Q: How does the starting minibinder sit on its target, pilin from Moraxella nonliquefaciens?

Target: SEAFTLADGLKTSISTNRQNGRCFAGAGNAATDEDKLTGKYGKAEILQEGGTATGGTATALVCGIHYTFSTTGVSDPLKGKEIVLKVTEDSVLRLETVKSKSTNVPNKYLPSAFRQ

Starting design: SEEERALRRAAEQGDPALLYLYFMIMVAGAEEDPEHRRLFEALARRLERRTGRPIPPLERYFEDPEAGGGLSEFLAIPEAAAFFLAARAELAQ

Co-folded model of the target and the binder:
Amino acid sequence: SEAFTLADGLKTSISTNRQNGRCFAGAGNAATDEDKLTGKYGKAEILQEGGTATGGTATALVCGIHYTFSTTGVSDPLKGKEIVLKVTEDSVLRLETVKSKSTNVPNKYLPSAFRQ
Amino acid sequence: SEEERALRRAAEQGDPALLYLYFMIMVAGAEEDPEHRRLFEALARRLERRTGRPIPPLERYFEDPEAGGGLSEFLAIPEAAAFFLAARAELAQ
Repeated sequence: SEAFTLADGLKTSISTNRQNGRCFAGAGNAATDEDKLTGKYGKAEILQEGGTATGGTATALVCGIHYTFSTTGVSDPLKGKEIVLKVTEDSVLRLETVKSKSTNVPNKYLPSAFRQ
Repeated sequence: SEEERALRRAAEQGDPALLYLYFMIMVAGAEEDPEHRRLFEALARRLERRTGRPIPPLERYFEDPEAGGGLSEFLAIPEAAAFFLAARAELAQ
């Protein structure tokens, strides 16, 4: 069961990659295979927003994890749904928007602490 | 194993959002995967013993996941990741 290692693995990768000013393992503008993990019920990838990768206006680096449930083998209410976690500089995870991607799991499946 | 280390780190760091993701992945597979169903049931028994409150059975979970305090109660317990480990170990016997 790789479900438990998907997000924890990417969280660890983000912690390491932040030492190089990035969320992604590489220097590019898109996630590569090193930034993605696929499990039986869905897939996870690193999100990266901001940082100093370009010569333009500097913005704060924001890292996240984007999990997408599969459309097969998954309970109907969750098929294709997404959970997006912001990963703070202190490696704390929060259900927040990153790179214009947001959690779209129906509200009744969100514990009250995560509802706004 | 990697799973055990991940759960132990989650318990040590108190990462409710990560644990939420793990829980949702487990229930997403539980209706069609007997292993995930048994894991859900073992976890629910441990949570009921700890809290004194019922957890909705899997058949009703997606209709009312908070019946009896279900999901929110699970995420409020600081040792919830350890309950995942214990439930998994129970099934391995």

A: Binder helix 2 lays Tyr20, Leu21, Met24 and Ile25 across a hydrophobic surface that includes target Tyr67, Phe69, Leu78 and Ile83. Helix 1 meets target Phe4, Asp8 and Lys11, while helices 4 and 5 reach target Tyr109 and Pro111. All structures and effects on binding here are computed, not measured. Each round mutates the reference, the best binder so far.

Q: What does E3N + L18E + I25L + E66R do?

A: The predicted effect is strongly negative, and no reliable pose remains. In helix 2, Leu18 had rested on target Leu93, and Ile25 among target Ala3, Tyr41, Tyr67 and Phe69. A charge beside that leucine may be costly, but the mutations cannot be separated.

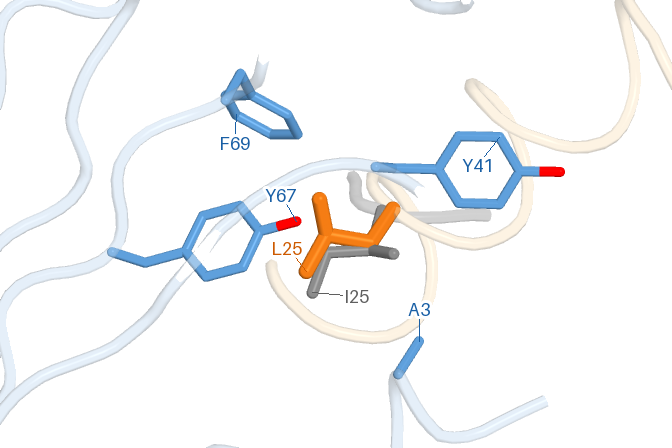
I25L overlaid on the earlier pose near target Ala3, Tyr41, Tyr67 and Phe69, with the old side chain gray, the new orange and target residues blue. Each close-up shows one of several predicted models, with close polar atoms joined by dashes; a bond that most other predictions lack is treated as absent in the text.

Q: And R9H + Y20Q + I25L + L71M?

A: Predicted affinity decreases sharply, leaving the binder's placement uncertain. Its Arg9 had formed a salt bridge with target Asp8, and its Tyr20 had nestled among target Ile83, Leu95, Leu110, Pro111 and Phe114. Polar glutamine probably fills that pocket poorly.

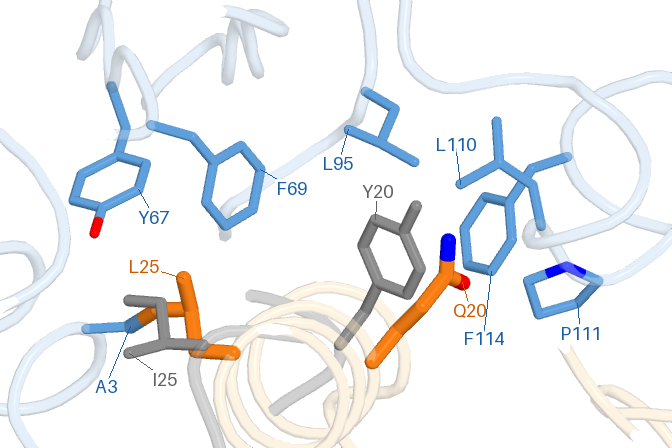
Y20Q + I25L near target Tyr67, Phe69, Leu95 and Phe114.

Q: What about L21V + E31A + F62L + L75E?

A: The modelled interface deteriorates severely, with no dependable pose. Binder Leu21 had touched target Tyr67, Ile83 and Leu85, while binder Glu31 hydrogen-bonded to target Ser75. Binder Phe62 and Leu75 had covered target Pro77 and Pro111, respectively. Shrinking or charging these side chains could each contribute.

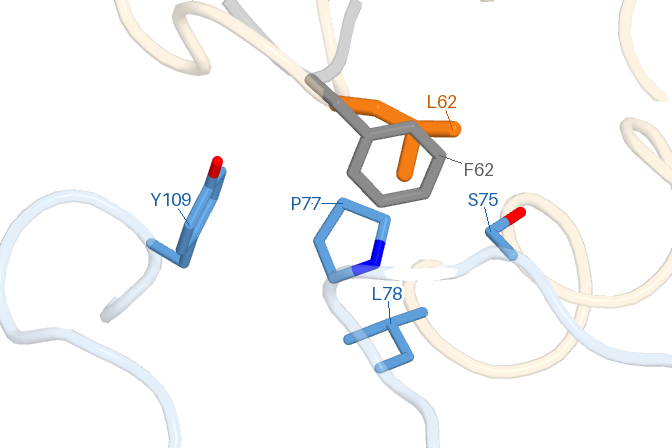
F62L beside target Ser75, Pro77, Leu78 and Tyr109.

Q: How does L18A + Y22E + E31R + E63L fare?

A: The modelled interaction gets much weaker, and its geometry is unresolved. Binder Leu18 and Tyr22 had covered target Leu93 and Phe4, the tyrosine also bonding to the latter's backbone. Alanine and glutamate plausibly offer too little nonpolar surface.

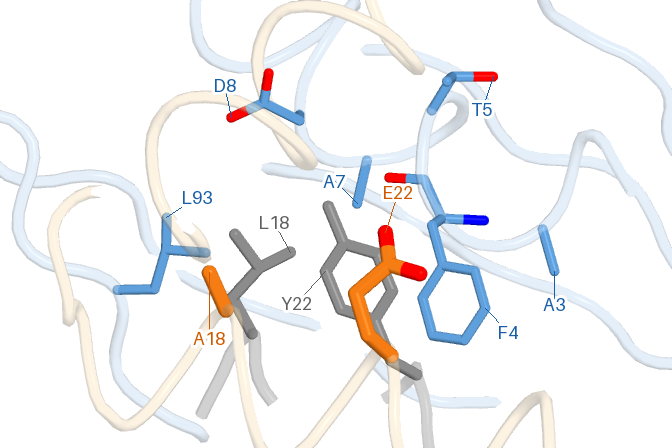
L18A + Y22E overlaid on the earlier pose near target Ala3, Phe4, Ala7 and Leu93.

Q: What follows from Y20F + F62L + S72P + I77M?

A: Predicted affinity increases, making this the reference. Binder Phe20 keeps the pocket contacts without the hydrogen bond to target Tyr109's backbone, suggesting the ring matters more than the hydroxyl. Leu62 in helix 4 gives up some packing but retains its backbone bond to that tyrosine, which Pro72 in helix 5 now touches. Binder Met77, in a loop, makes no lasting contact. No single mutation can take the credit.

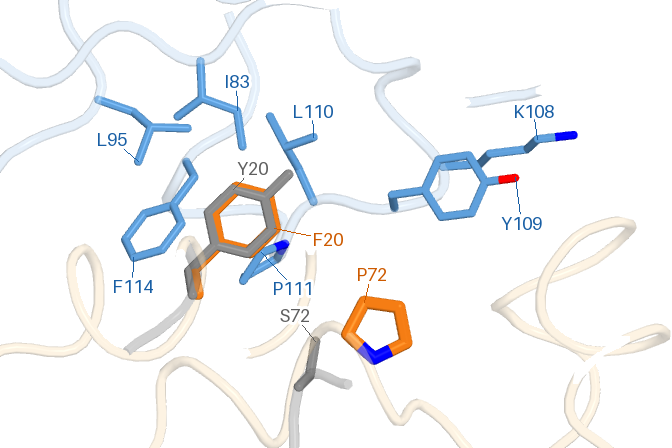
Y20F + S72P among target Ile83, Leu95, Tyr109, Pro111 and Phe114.

Q: And Y22L + M24Q + E32N + E73Q?

A: The modelled interface deteriorates greatly. Binder Leu22 still meets target Ala3 and Phe4, but M24Q loses target Leu78 and Tyr109, keeping only Ile83. In helix 5, E73Q loses hydrogen bonding to target Ser112. Both that loss and an amide in a greasy patch may matter.

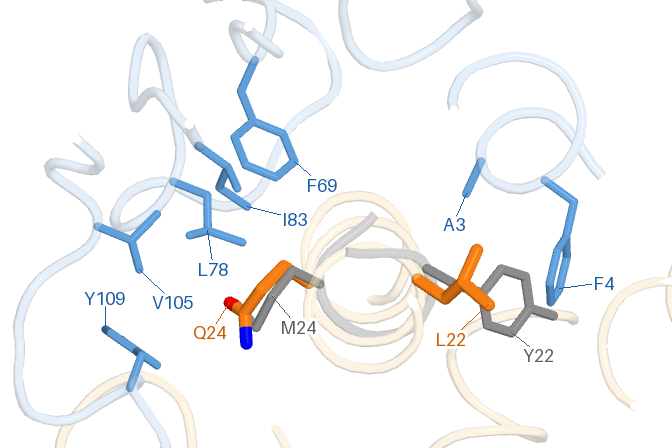
M24Q + Y22L near target Ala3, Phe4, Leu78, Ile83 and Tyr109.

Q: What happens with A6F + L39F?

A: The predicted effect is positive, and both mutations carry forward. In helix 1, Ala6 touched only target Phe4, whereas the larger ring also reaches target Ala7 and Asp8. Position 39 in helix 3 has no steady target contact either way. Broader helix 1 packing is a plausible cause, though it is not isolated.

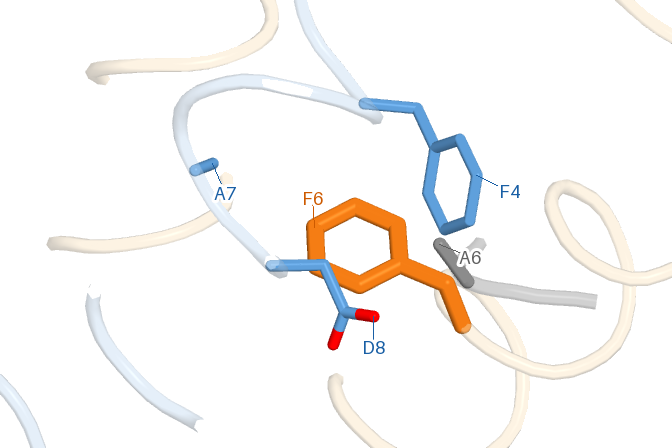
A6F beside target Phe4, Ala7 and Asp8.

Q: What does H36D do alone?

A: Predicted affinity is essentially unchanged, so the reference stays. His36 in helix 3 leans on target Tyr41, which aspartate only grazes. That contact seems to contribute little.

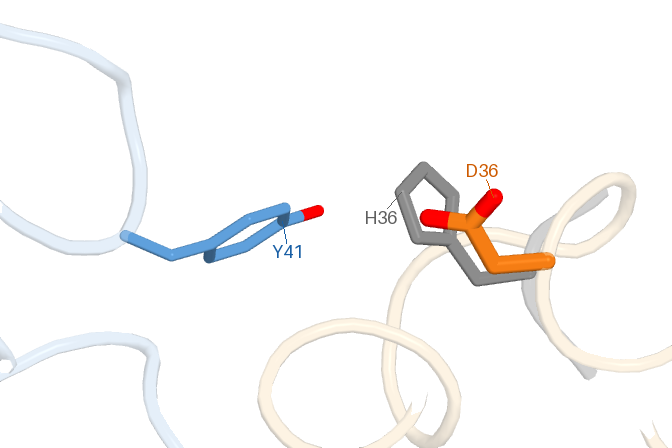
H36D beside target Tyr41.

Q: And E2D + Y61F?

A: The modelled interaction gets weaker. Binder Asp2 still touches target Phe4, and binder Phe61 target Tyr109, so the local contacts don't explain it. Elsewhere, binder Arg9 loses its salt bridge and binder Leu18 and Leu21 leave target Ala7, perhaps reflecting a shift in pose.

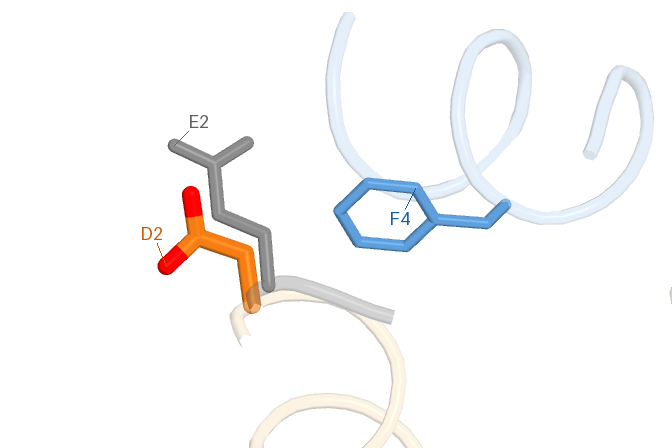
E2D beside target Phe4.

Q: How about L18N + M26F + L62F + E63L?

A: Predicted affinity decreases. Restoring binder Phe62 recovers packing against target Pro77, Leu78 and Tyr109, and positions 26 and 63 keep their contacts. However, binder Asn18 loses target Ala7, so polarity there may outweigh the recovered packing.

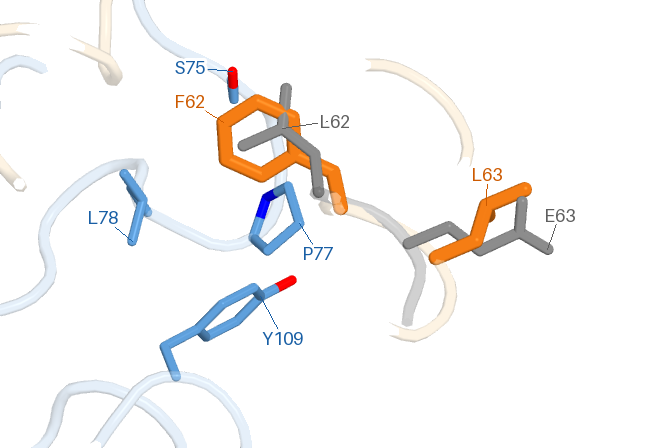
L62F + E63L near target Ser75, Pro77, Leu78 and Tyr109.

Q: What comes of A10I?

A: The modelled interface improves, and this becomes the reference. Neither residue at this helix 1 position steadily contacts the target. Binder Leu18 gains target Lys11 while binder Gln13 loses its hydrogen bond to it. The effect may be indirect, as the contacts offer no clear explanation.

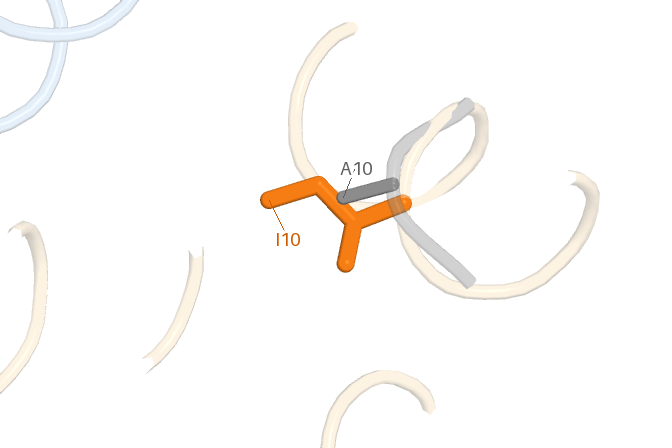
A10I, with no target residue close enough to draw.

Q: And A28M?

A: Predicted affinity decreases steeply. Ala28 in helix 2 sat against target Phe69, its backbone hydrogen-bonding to target Ser75. Methionine adds target Leu78 but loses that bonding, probably because its bulk holds the backbones apart.

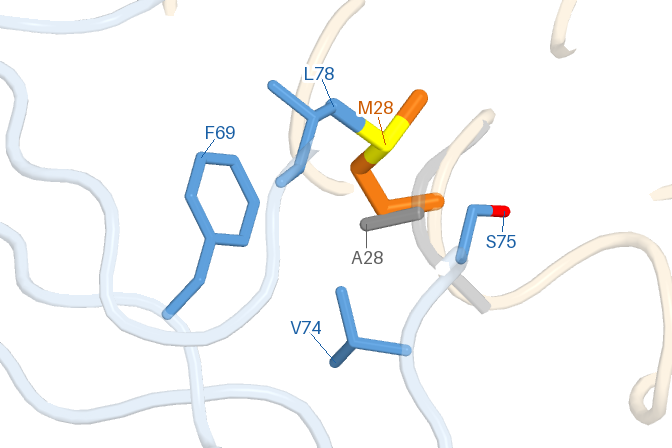
A28M among target Phe69, Val74, Ser75 and Leu78.

Q: What does F6Y + P72D give?

A: The predicted effect is strongly negative. Binder Tyr6 keeps target Phe4 and Asp8, and binder Asp72 gains a salt bridge with target Arg115. Yet binder Leu18 loses target Ala7 and Lys11, and binder Phe20 loses target Phe114. The new charge pair apparently cannot offset disturbed packing.

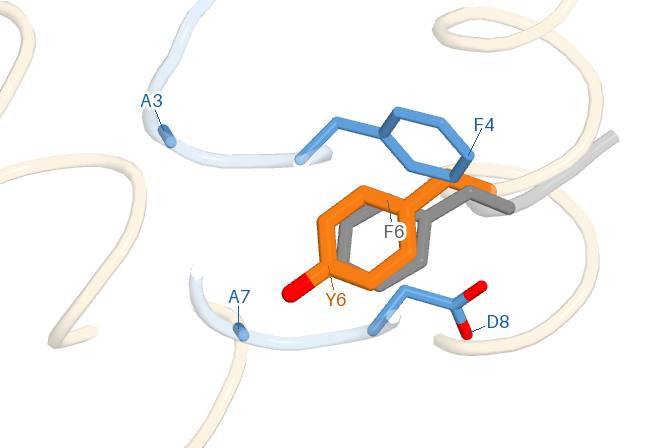
F6Y near target Ala3, Phe4, Ala7 and Asp8.

Q: How does L18F fare?

A: The modelled interaction weakens. The ring meets target Ala7, Lys11 and Leu93 just as leucine did, but neighbouring binder Leu21 loses target Ala7. The site may be too tight for phenylalanine.

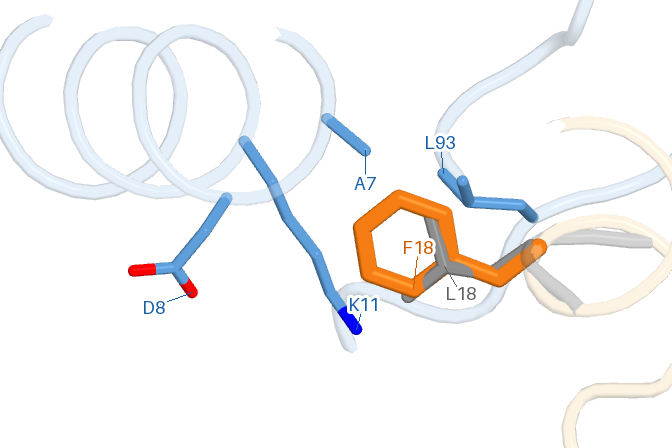
L18F among target Ala7, Asp8, Lys11 and Leu93.

Q: And V27M?

A: The predicted effect is about neutral, and the mutation is not kept. Val27 in helix 2 only brushed target Ser75 and Leu78. With methionine, the backbone hydrogen-bonds to that serine, to no evident benefit.

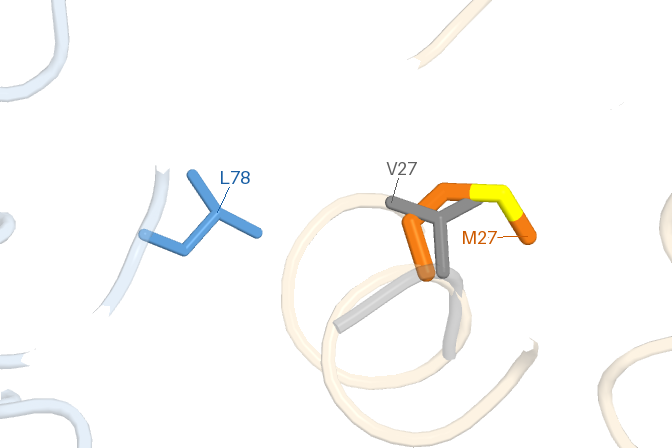
V27M beside target Leu78.

Q: What about E66D + A76S?

A: The modelled interface deteriorates. In a binder loop, the shorter Asp66 keeps the salt bridge to target Arg115 but no longer lies against target Lys108. In helix 5, A76S loosens contact with target Pro111, and binder Glu73 loses its bond to target Ser112's backbone. Reduced reach or added polarity could be responsible.

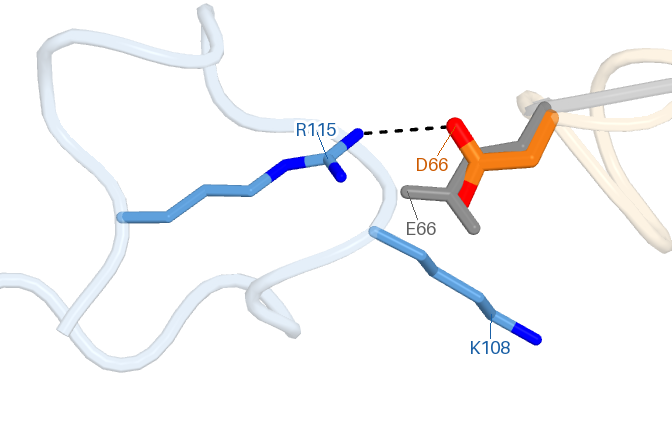
E66D beside target Lys108 and Arg115.

Q: What happens with F6A + F20Y?

A: Predicted affinity decreases when these starting residues return. Binder Ala6 loses target Asp8, while binder Tyr20 loses target Ile83 without regaining its original hydrogen bond. This supports phenylalanine at one or both positions.

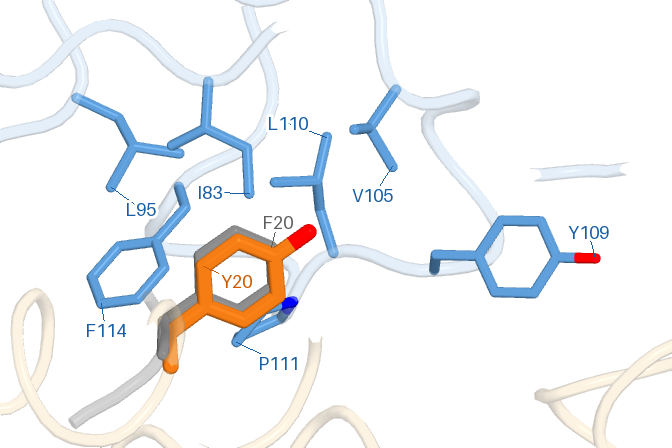
F20Y among target Ile83, Leu95, Leu110, Pro111 and Phe114.

Q: And F6E + M24L + P54R + P72S?

A: The modelled interaction gets far weaker. Binder Glu6 sits near target Asp8, where like charges probably repel. M24L trades target Ile83 and Tyr109 for Phe69 and Val105, so its branched shape may also fit less well. Binder positions 54 and 72 make little or no contact before or after.

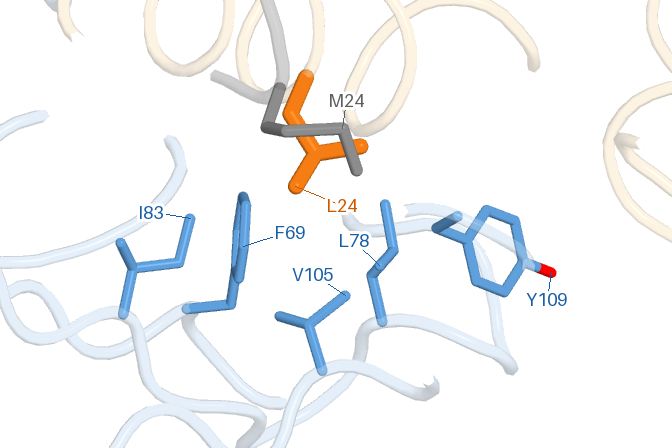
M24L among target Phe69, Leu78, Ile83, Val105 and Tyr109.

Q: Which design comes out best overall?

A: The one carrying A6F + A10I + Y20F + L39F + F62L + S72P + I77M, whose predicted binding is far better than the starting design's, with a confidently modelled interface.

Final design: SEEERFLRRIAEQGDPALLFLYFMIMVAGAEEDPEHRRFFEALARRLERRTGRPIPPLERYLEDPEAGGGLPEFLAMPEAAAFFLAARAELAQ

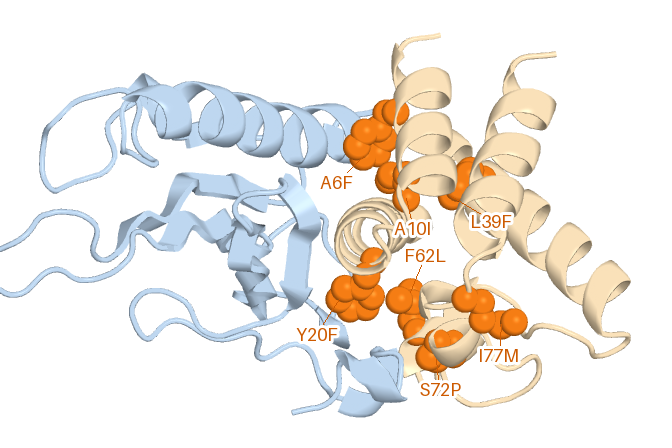
The final complex, with the target pale blue, the binder pale orange and side chains that differ from the start as orange spheres.

Q: What does this target want from a binder?

A: The predictions favor a hydrophobic face on helix 2. Binder Phe20 fills the pocket around target Leu95 and Phe114, with binder Leu21 and Met24 against target Ile83. Size matters as well: position 18 prefers leucine to phenylalanine, and a small alanine at 28 appears to let the backbone bond to target Ser75.

Around that core, they favor binder Phe6 on target Phe4 and isoleucine at position 10, despite its lack of direct contact. Binder Arg9, Glu66 and Glu73 supply polar links to target Asp8, Arg115 and Ser112, respectively.

They disfavor bulk at binder position 28, polar replacements at 18, 20 and 24, and negative charge near target Asp8, although the latter two lessons rest on combined mutations. An added contact seems to be worth little if it disturbs the existing packing or backbone bonds.